# Side-chain swaps in a nanobody against echicetin subunit alpha

The target is the alpha subunit of echicetin, a snaclec (C-type lectin-like protein) from the venom of the viper Echis carinatus.

Target sequence: MCPPGWSSNGVYCYMLFKEPKTWDEAEKFCNKQGKDGHLLSIESKKEEILVDIVVSENIGKMYKIWTGLSERSKEQHCSSRWSDGSFFRSYEIAIRYSECFVLEKQSVFRTWVATPCENTFPFMCKYPVPR

Starting nanobody: QLQLVESGGGLVQAGGSMRLSCAASGFTNIKWMGWHRQAPGKQRELVAKISSTSIEYDDSVKGRFTISRDNTKNTVYLQMNSLKVEDTAVYYCAALVPRGIYRLLYWGQGTQVTVSS

Co-folded model of the target and the binder:
Amino acid sequence: MCPPGWSSNGVYCYMLFKEPKTWDEAEKFCNKQGKDGHLLSIESKKEEILVDIVVSENIGKMYKIWTGLSERSKEQHCSSRWSDGSFFRSYEIAIRYSECFVLEKQSVFRTWVATPCENTFPFMCKYPVPR
Amino acid sequence: QLQLVESGGGLVQAGGSMRLSCAASGFTNIKWMGWHRQAPGKQRELVAKISSTSIEYDDSVKGRFTISRDNTKNTVYLQMNSLKVEDTAVYYCAALVPRGIYRLLYWGQGTQVTVSS
Repeated sequence: MCPPGWSSNGVYCYMLFKEPKTWDEAEKFCNKQGKDGHLLSIESKKEEILVDIVVSENIGKMYKIWTGLSERSKEQHCSSRWSDGSFFRSYEIAIRYSECFVLEKQSVFRTWVATPCENTFPFMCKYPVPR
Repeated sequence: QLQLVESGGGLVQAGGSMRLSCAASGFTNIKWMGWHRQAPGKQRELVAKISSTSIEYDDSVKGRFTISRDNTKNTVYLQMNSLKVEDTAVYYCAALVPRGIYRLLYWGQGTQVTVSS
């Protein structure tokens, strides 16, 4: 049974947290909310609909929230660093690429938008229903 | 590694022309690519997008801007003619990638276009 204030689909517990956090802060926060707690994942259309209802009721019909989806760039050395400490061009490109995703709703459609992980947003935690 | 790399921005006089390029690397399935822009104090807005089946332009740029795509290089271009001061903005490359039920949207770092009178 999910704690008071959490929504359930019978398998998982969900809760929106409005205080904005960076992606890493939000993930750590969700890890503490219950066994196997994480930032939101959406694995089905039914789950997407439940999430939309919960978020809309708490924030409004337009929103941006962190999700557990992330893709991080892997930096690779193509050559040695310059001895004078100058930045290599491929390294500069890698710094600019975003790896964390917000779930964004601005109209009818929901889109997972690549966003700098250090930005702060409200977020949703998800963990399996306790026995 | 997934990257969108823009180039071609800079300073231009009103009435002039400029061409932006965006190269996509590491992507295997791009539904559409396009350009958005964000002027100071305004929301990011669509400028143009191109897919295998369609091209779409914002009304404010129709007839002046042309989007094209080189599928062999996963590169999109924006040819901007008859530029106006109102076109001044940071221009962002975007790529929409479908993955299962998800619609993933990726952005480039942006390139500044400044149109002086």

The site on the target includes strand residues Phe101 and Thr111 to Ala114, the helical aromatics Trp82, Phe87 and Tyr91, and a loop from Ile42 to Ser44. Numbering runs sequentially along each chain and follows no antibody scheme.

Every structure and outcome here is computed, and none is measured in a lab. The 117-residue starting nanobody, which has no reliable placement on the target, is the first working design.

## Trial 1: Leu104 to Tyr

Swapping Leu104 to Tyr in the binder's CDR3 is predicted to destabilize the complex. An aromatic ring with a hydroxyl replaces a branched aliphatic group, but neither version docks reliably enough for contacts to explain the result. Leu104 stays.

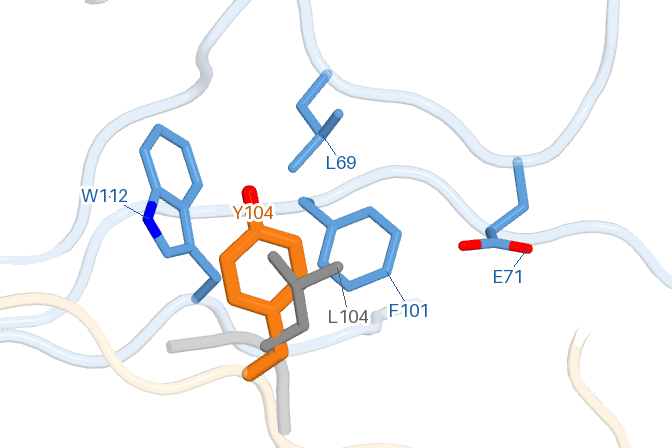
Leu104 to Tyr, with the old side chain in gray, the new one in orange, and target Leu69, Glu71, Phe101 and Trp112 in blue. Only one of the repeated predictions is pictured each time, with dashes for its possible hydrogen bonds; a bond that most other predictions lack is treated as absent in the text.

## Trial 2: Leu104 to Phe

With Leu104 to Phe in the binder, predicted binding is weaker. The pose remains uncertain, though the result suggests that tyrosine's hydroxyl is not the only difficulty. The swap is dropped.

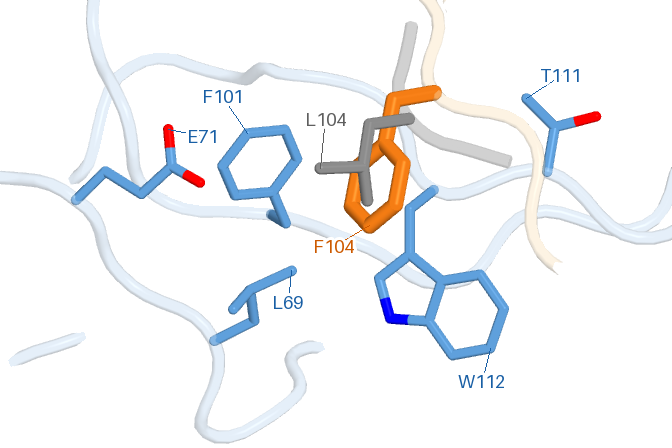
Leu104 to Phe, shown with target Leu69, Glu71, Phe101, Thr111 and Trp112.

## Trial 3: Leu104 to Trp

Changing binder Leu104 to Trp is predicted to destabilize the complex, so leucine remains. There are still no dependable contacts to read. All three aromatics fare worse, which may mean that the position suits a smaller, nonplanar side chain.

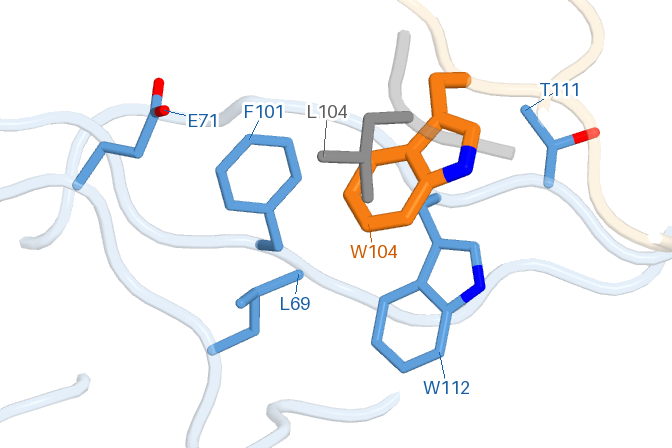
Leu104 to Trp, shown with target Leu69, Glu71, Phe101, Thr111 and Trp112.

## Trial 4: Thr28 to Ser

Thr28 to Ser, in the binder's CDR1, leaves predicted binding essentially unchanged. The swap removes a methyl group and keeps the hydroxyl, and the placement stays unresolved. The working design retains Thr28.

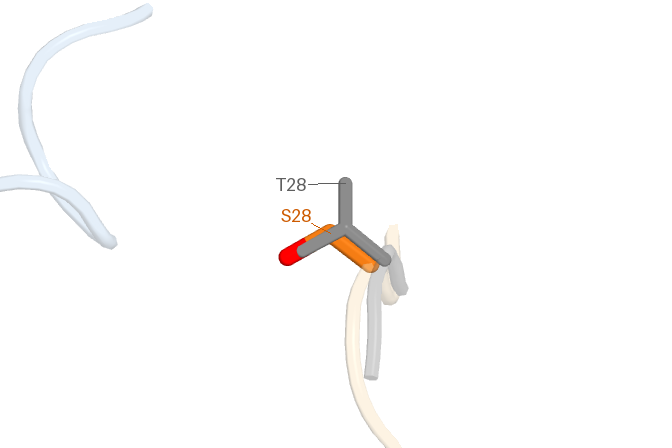
Thr28 to Ser, with the old binder laid onto the new pose and no target residue near enough to draw.

## Trial 5: Tyr106 to Met

Swapping Tyr106 to Met in CDR3 gives weaker predicted binding. A flexible thioether replaces the phenol ring, but without a settled pose the cause is unclear. The swap is set aside.

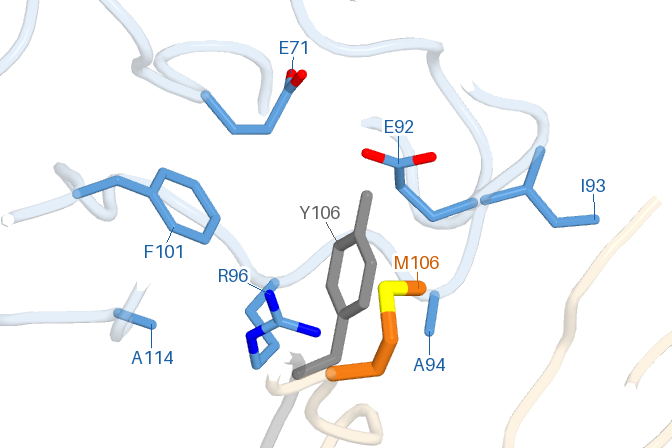
Tyr106 to Met, with target residues including Glu71, Ile93, Phe101 and Ala114.

## Trial 6: Arg103 to Asp

Arg103 to Asp in CDR3 is predicted to destabilize the complex. The side chain shortens and reverses its charge, and no trustworthy pose shows which change matters. Arg103 stays.

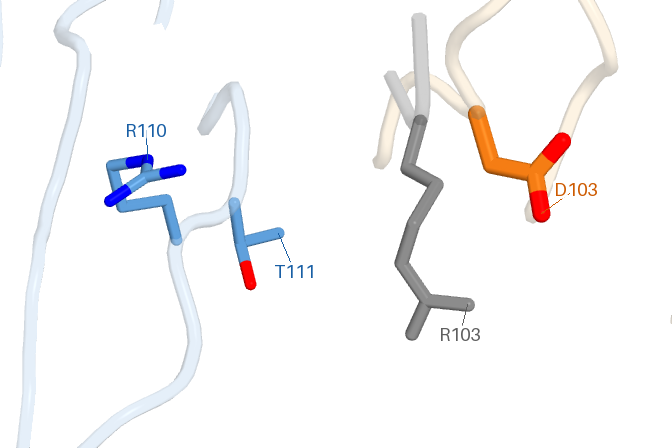
Arg103 to Asp, shown with target Arg110 and Thr111.

## Trial 7: Pro98 to Leu

Pro98 to Leu in CDR3 is predicted to stabilize the complex. The nanobody now takes a defined pose, yet Leu98 makes no consistent contact with the target, so the benefit is probably indirect. Proline restricts the backbone and lacks an amide hydrogen, and replacing it may let the loop adopt a shape that fits the site. Leu98 enters the working design.

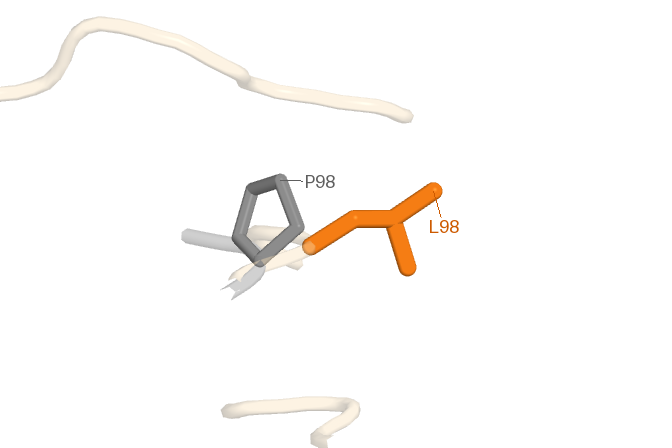
Pro98 to Leu, with no target residue close enough to be shown.

## Trial 8: Tyr106 to Val

With Tyr106 to Val in CDR3, predicted binding is stronger. Tyrosine hydrogen-bonds to target Glu71 and rests against Glu71 and Phe101, while valine keeps only the Phe101 contact. Next door, binder framework residue Trp107 gains contact with target Ala114 and a hydrogen bond to its backbone.

Short, beta-branched valine favors an extended backbone and may seat this segment along the target strand. Methionine lacks that branching, although its trial precedes the Leu98 swap and is not directly comparable. Val106 is carried forward.

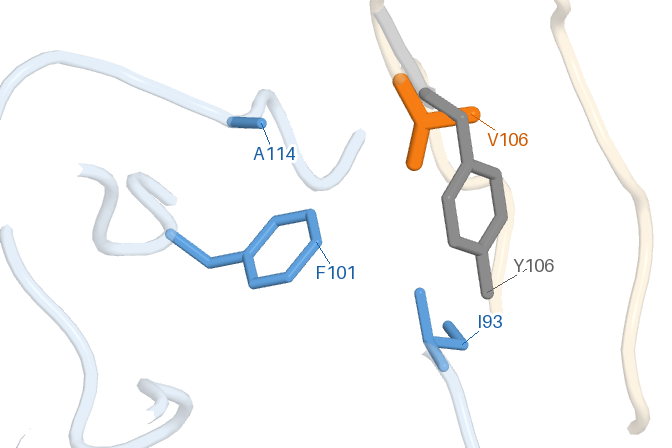
Tyr106 to Val, with the old binder laid onto the new pose beside target Ile93, Phe101 and Ala114.

## Trial 9: Arg103 to Lys

Changing binder Arg103 to Lys weakens predicted binding. The main-chain hydrogen bond with target Trp112 survives, but the side chain leaves target Phe109 for Thr111. Arginine's flat guanidinium may suit the aromatic ring better than lysine's amine does. New contacts from binder Gln1 and Leu2 to target Glu92, and from Leu2 to Ala94, apparently do not compensate. Arginine is retained.

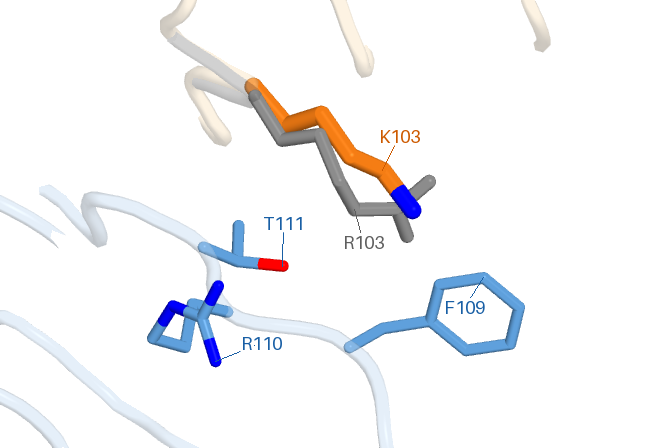
Arg103 to Lys, shown with target Phe109, Arg110 and Thr111.

## Trial 10: Ile101 to His

Ile101 to His in CDR3 is predicted to destabilize the complex severely. Isoleucine lies against target Ser44, whereas with histidine the nanobody loses its defined pose. A polar ring may fit poorly against this loop, though no new contacts are available to confirm it. Ile101 stays.

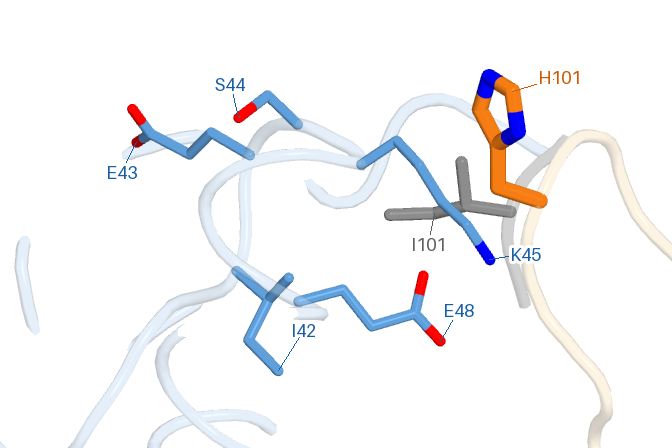
Ile101 to His, shown with target Ile42, Glu43, Ser44, Lys45 and Glu48.

## Trial 11: Arg99 to Ile

Swapping Arg99 to Ile in CDR3 makes predicted binding slightly stronger. Arginine touches target Ser90, while isoleucine meets Phe87 and Tyr91, plausible partners for a compact hydrophobic group. Binder Leu104 loses its contact with target Trp112, which may limit the gain. Ile99 joins Leu98 and Val106 in the working design.

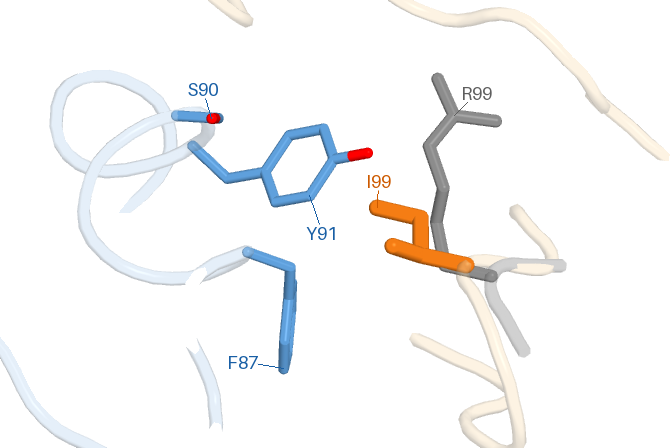
Arg99 to Ile, shown with target Phe87, Ser90 and Tyr91.

## Trial 12: Tyr102 to Met

Tyr102 to Met in CDR3 is predicted to destabilize the complex. Tyrosine nestles among target Trp82, Phe87 and Trp112 and hydrogen-bonds to the Ile42 backbone. Methionine keeps the tryptophan contacts but loses that bond and, like binder Ile99, trades target Phe87 for Phe88.

Binder Trp107 also lets go of target Ala114, although the binder's N-terminus gains contacts with target Tyr91 and Glu92. The ring and hydroxyl probably help position the whole loop, and Tyr102 is kept.

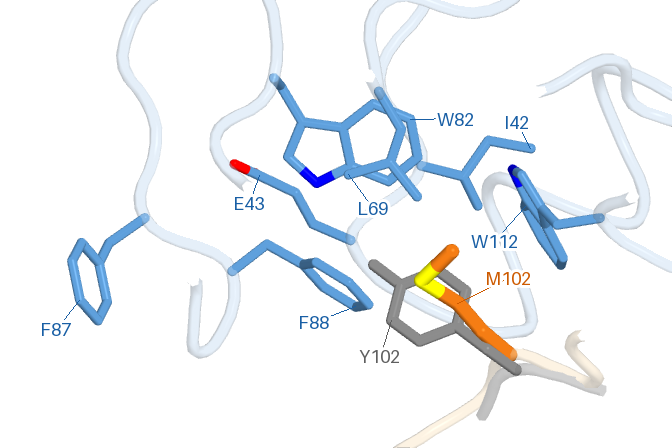
Tyr102 to Met, with target residues including Ile42, Trp82, Phe87, Phe88 and Trp112.

## Trial 13: Arg103 to Leu

With binder Arg103 to Leu, predicted binding is far weaker. The backbone bond to target Trp112 persists, but the Phe109 contact disappears and the nanobody shifts. Binder Ile99 leaves target Phe87, while the N-terminal framework picks up target Cys78, Glu92 and Arg96.

Asp, Lys and Leu all fall short here, suggesting that neither positive charge nor hydrophobicity alone replaces arginine's reach and flat tip. The swap is discarded.

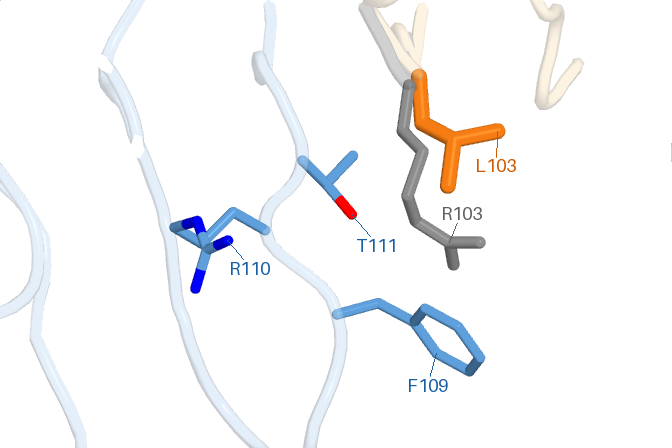
Arg103 to Leu, shown with target Phe109, Arg110 and Thr111.

## Trial 14: Ile99 to Tyr

Swapping binder Ile99 to Tyr is predicted to destabilize the complex. Tyrosine lies against target Ser90 and Tyr91, hydrogen-bonding to their backbones and to the Ser90 side chain, but gives up Phe87. Binder Leu104 loses target Phe101, while new contacts form with target Phe88 and Glu92. Hydrogen bonds must compete with water and may not repay the lost hydrophobic packing. Ile99 remains.

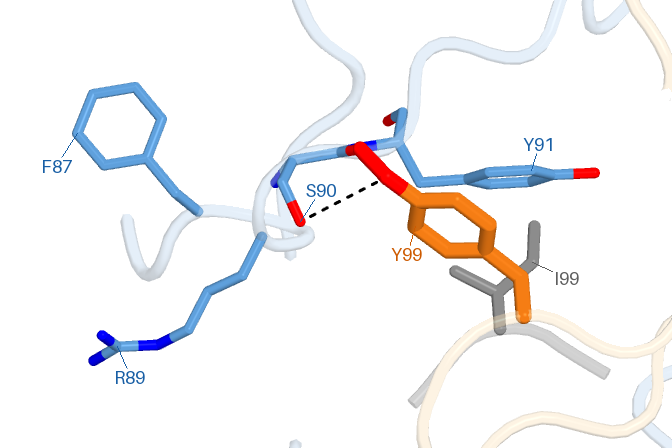
Ile99 to Tyr, shown with target Phe87, Arg89, Ser90 and Tyr91.

## Trial 15: Leu105 to Met

Leu105 to Met in CDR3 yields weaker predicted binding. Either residue makes backbone hydrogen bonds with target Trp112 and Ala114 and touches Val113, so local contacts do not explain the difference.

Elsewhere, binder Leu2 loses its backbone bond with target Ala94, binder Ile99 exchanges Phe87 for Ile93, and binder Tyr102 adds Phe88 and Arg89. The more flexible methionine may subtly reseat the loop. Leu105 stays.

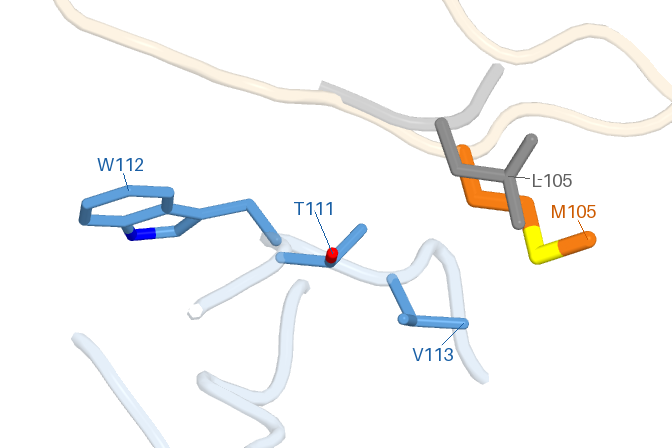
Leu105 to Met, shown with target Thr111, Trp112 and Val113.

## The final design

The best design carries Pro98 to Leu, Arg99 to Ile and Tyr106 to Val. Its predicted binding is far stronger than the starting nanobody's, and its interface is modelled with moderate confidence.

Final sequence: QLQLVESGGGLVQAGGSMRLSCAASGFTNIKWMGWHRQAPGKQRELVAKISSTSIEYDDSVKGRFTISRDNTKNTVYLQMNSLKVEDTAVYYCAALVLIGIYRLLVWGQGTQVTVSS

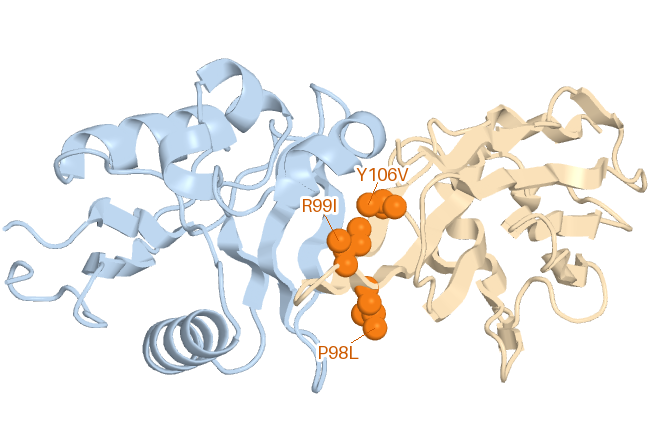
The whole final complex, with the target in pale blue, the binder in pale orange and the side chains that differ from the start as orange spheres.

## What this target wants

The predictions favor a CDR3 that pairs with the target strand, with binder Arg103, Leu105 and the adjoining Trp107 hydrogen-bonding to the backbone at Trp112 or Ala114. The binder's Gln1 and Leu2 add support around target Tyr91, Ile93 and Ala94.

Among binder side chains, they favor tyrosine at 102 for the target's aromatic cluster and Ile42 backbone, and arginine at 103 against Phe109. Branched aliphatic residues suit the surrounding positions: Ile99 against target Phe87 and Tyr91, Ile101 against Ser44, Leu105 against Val113, and Leu104 and Val106 against Phe101. Leucine is preferred over proline at 98, probably for loop shape.

The predictions argue most strongly against histidine at 101 and leucine at 103. They also disfavor Lys or Asp at 103, tyrosine at 99, methionine at 102, 105 or 106, and aromatics at 104, although Asp103, Met106 and the 104 variants are tested only in the poorly docked starting design.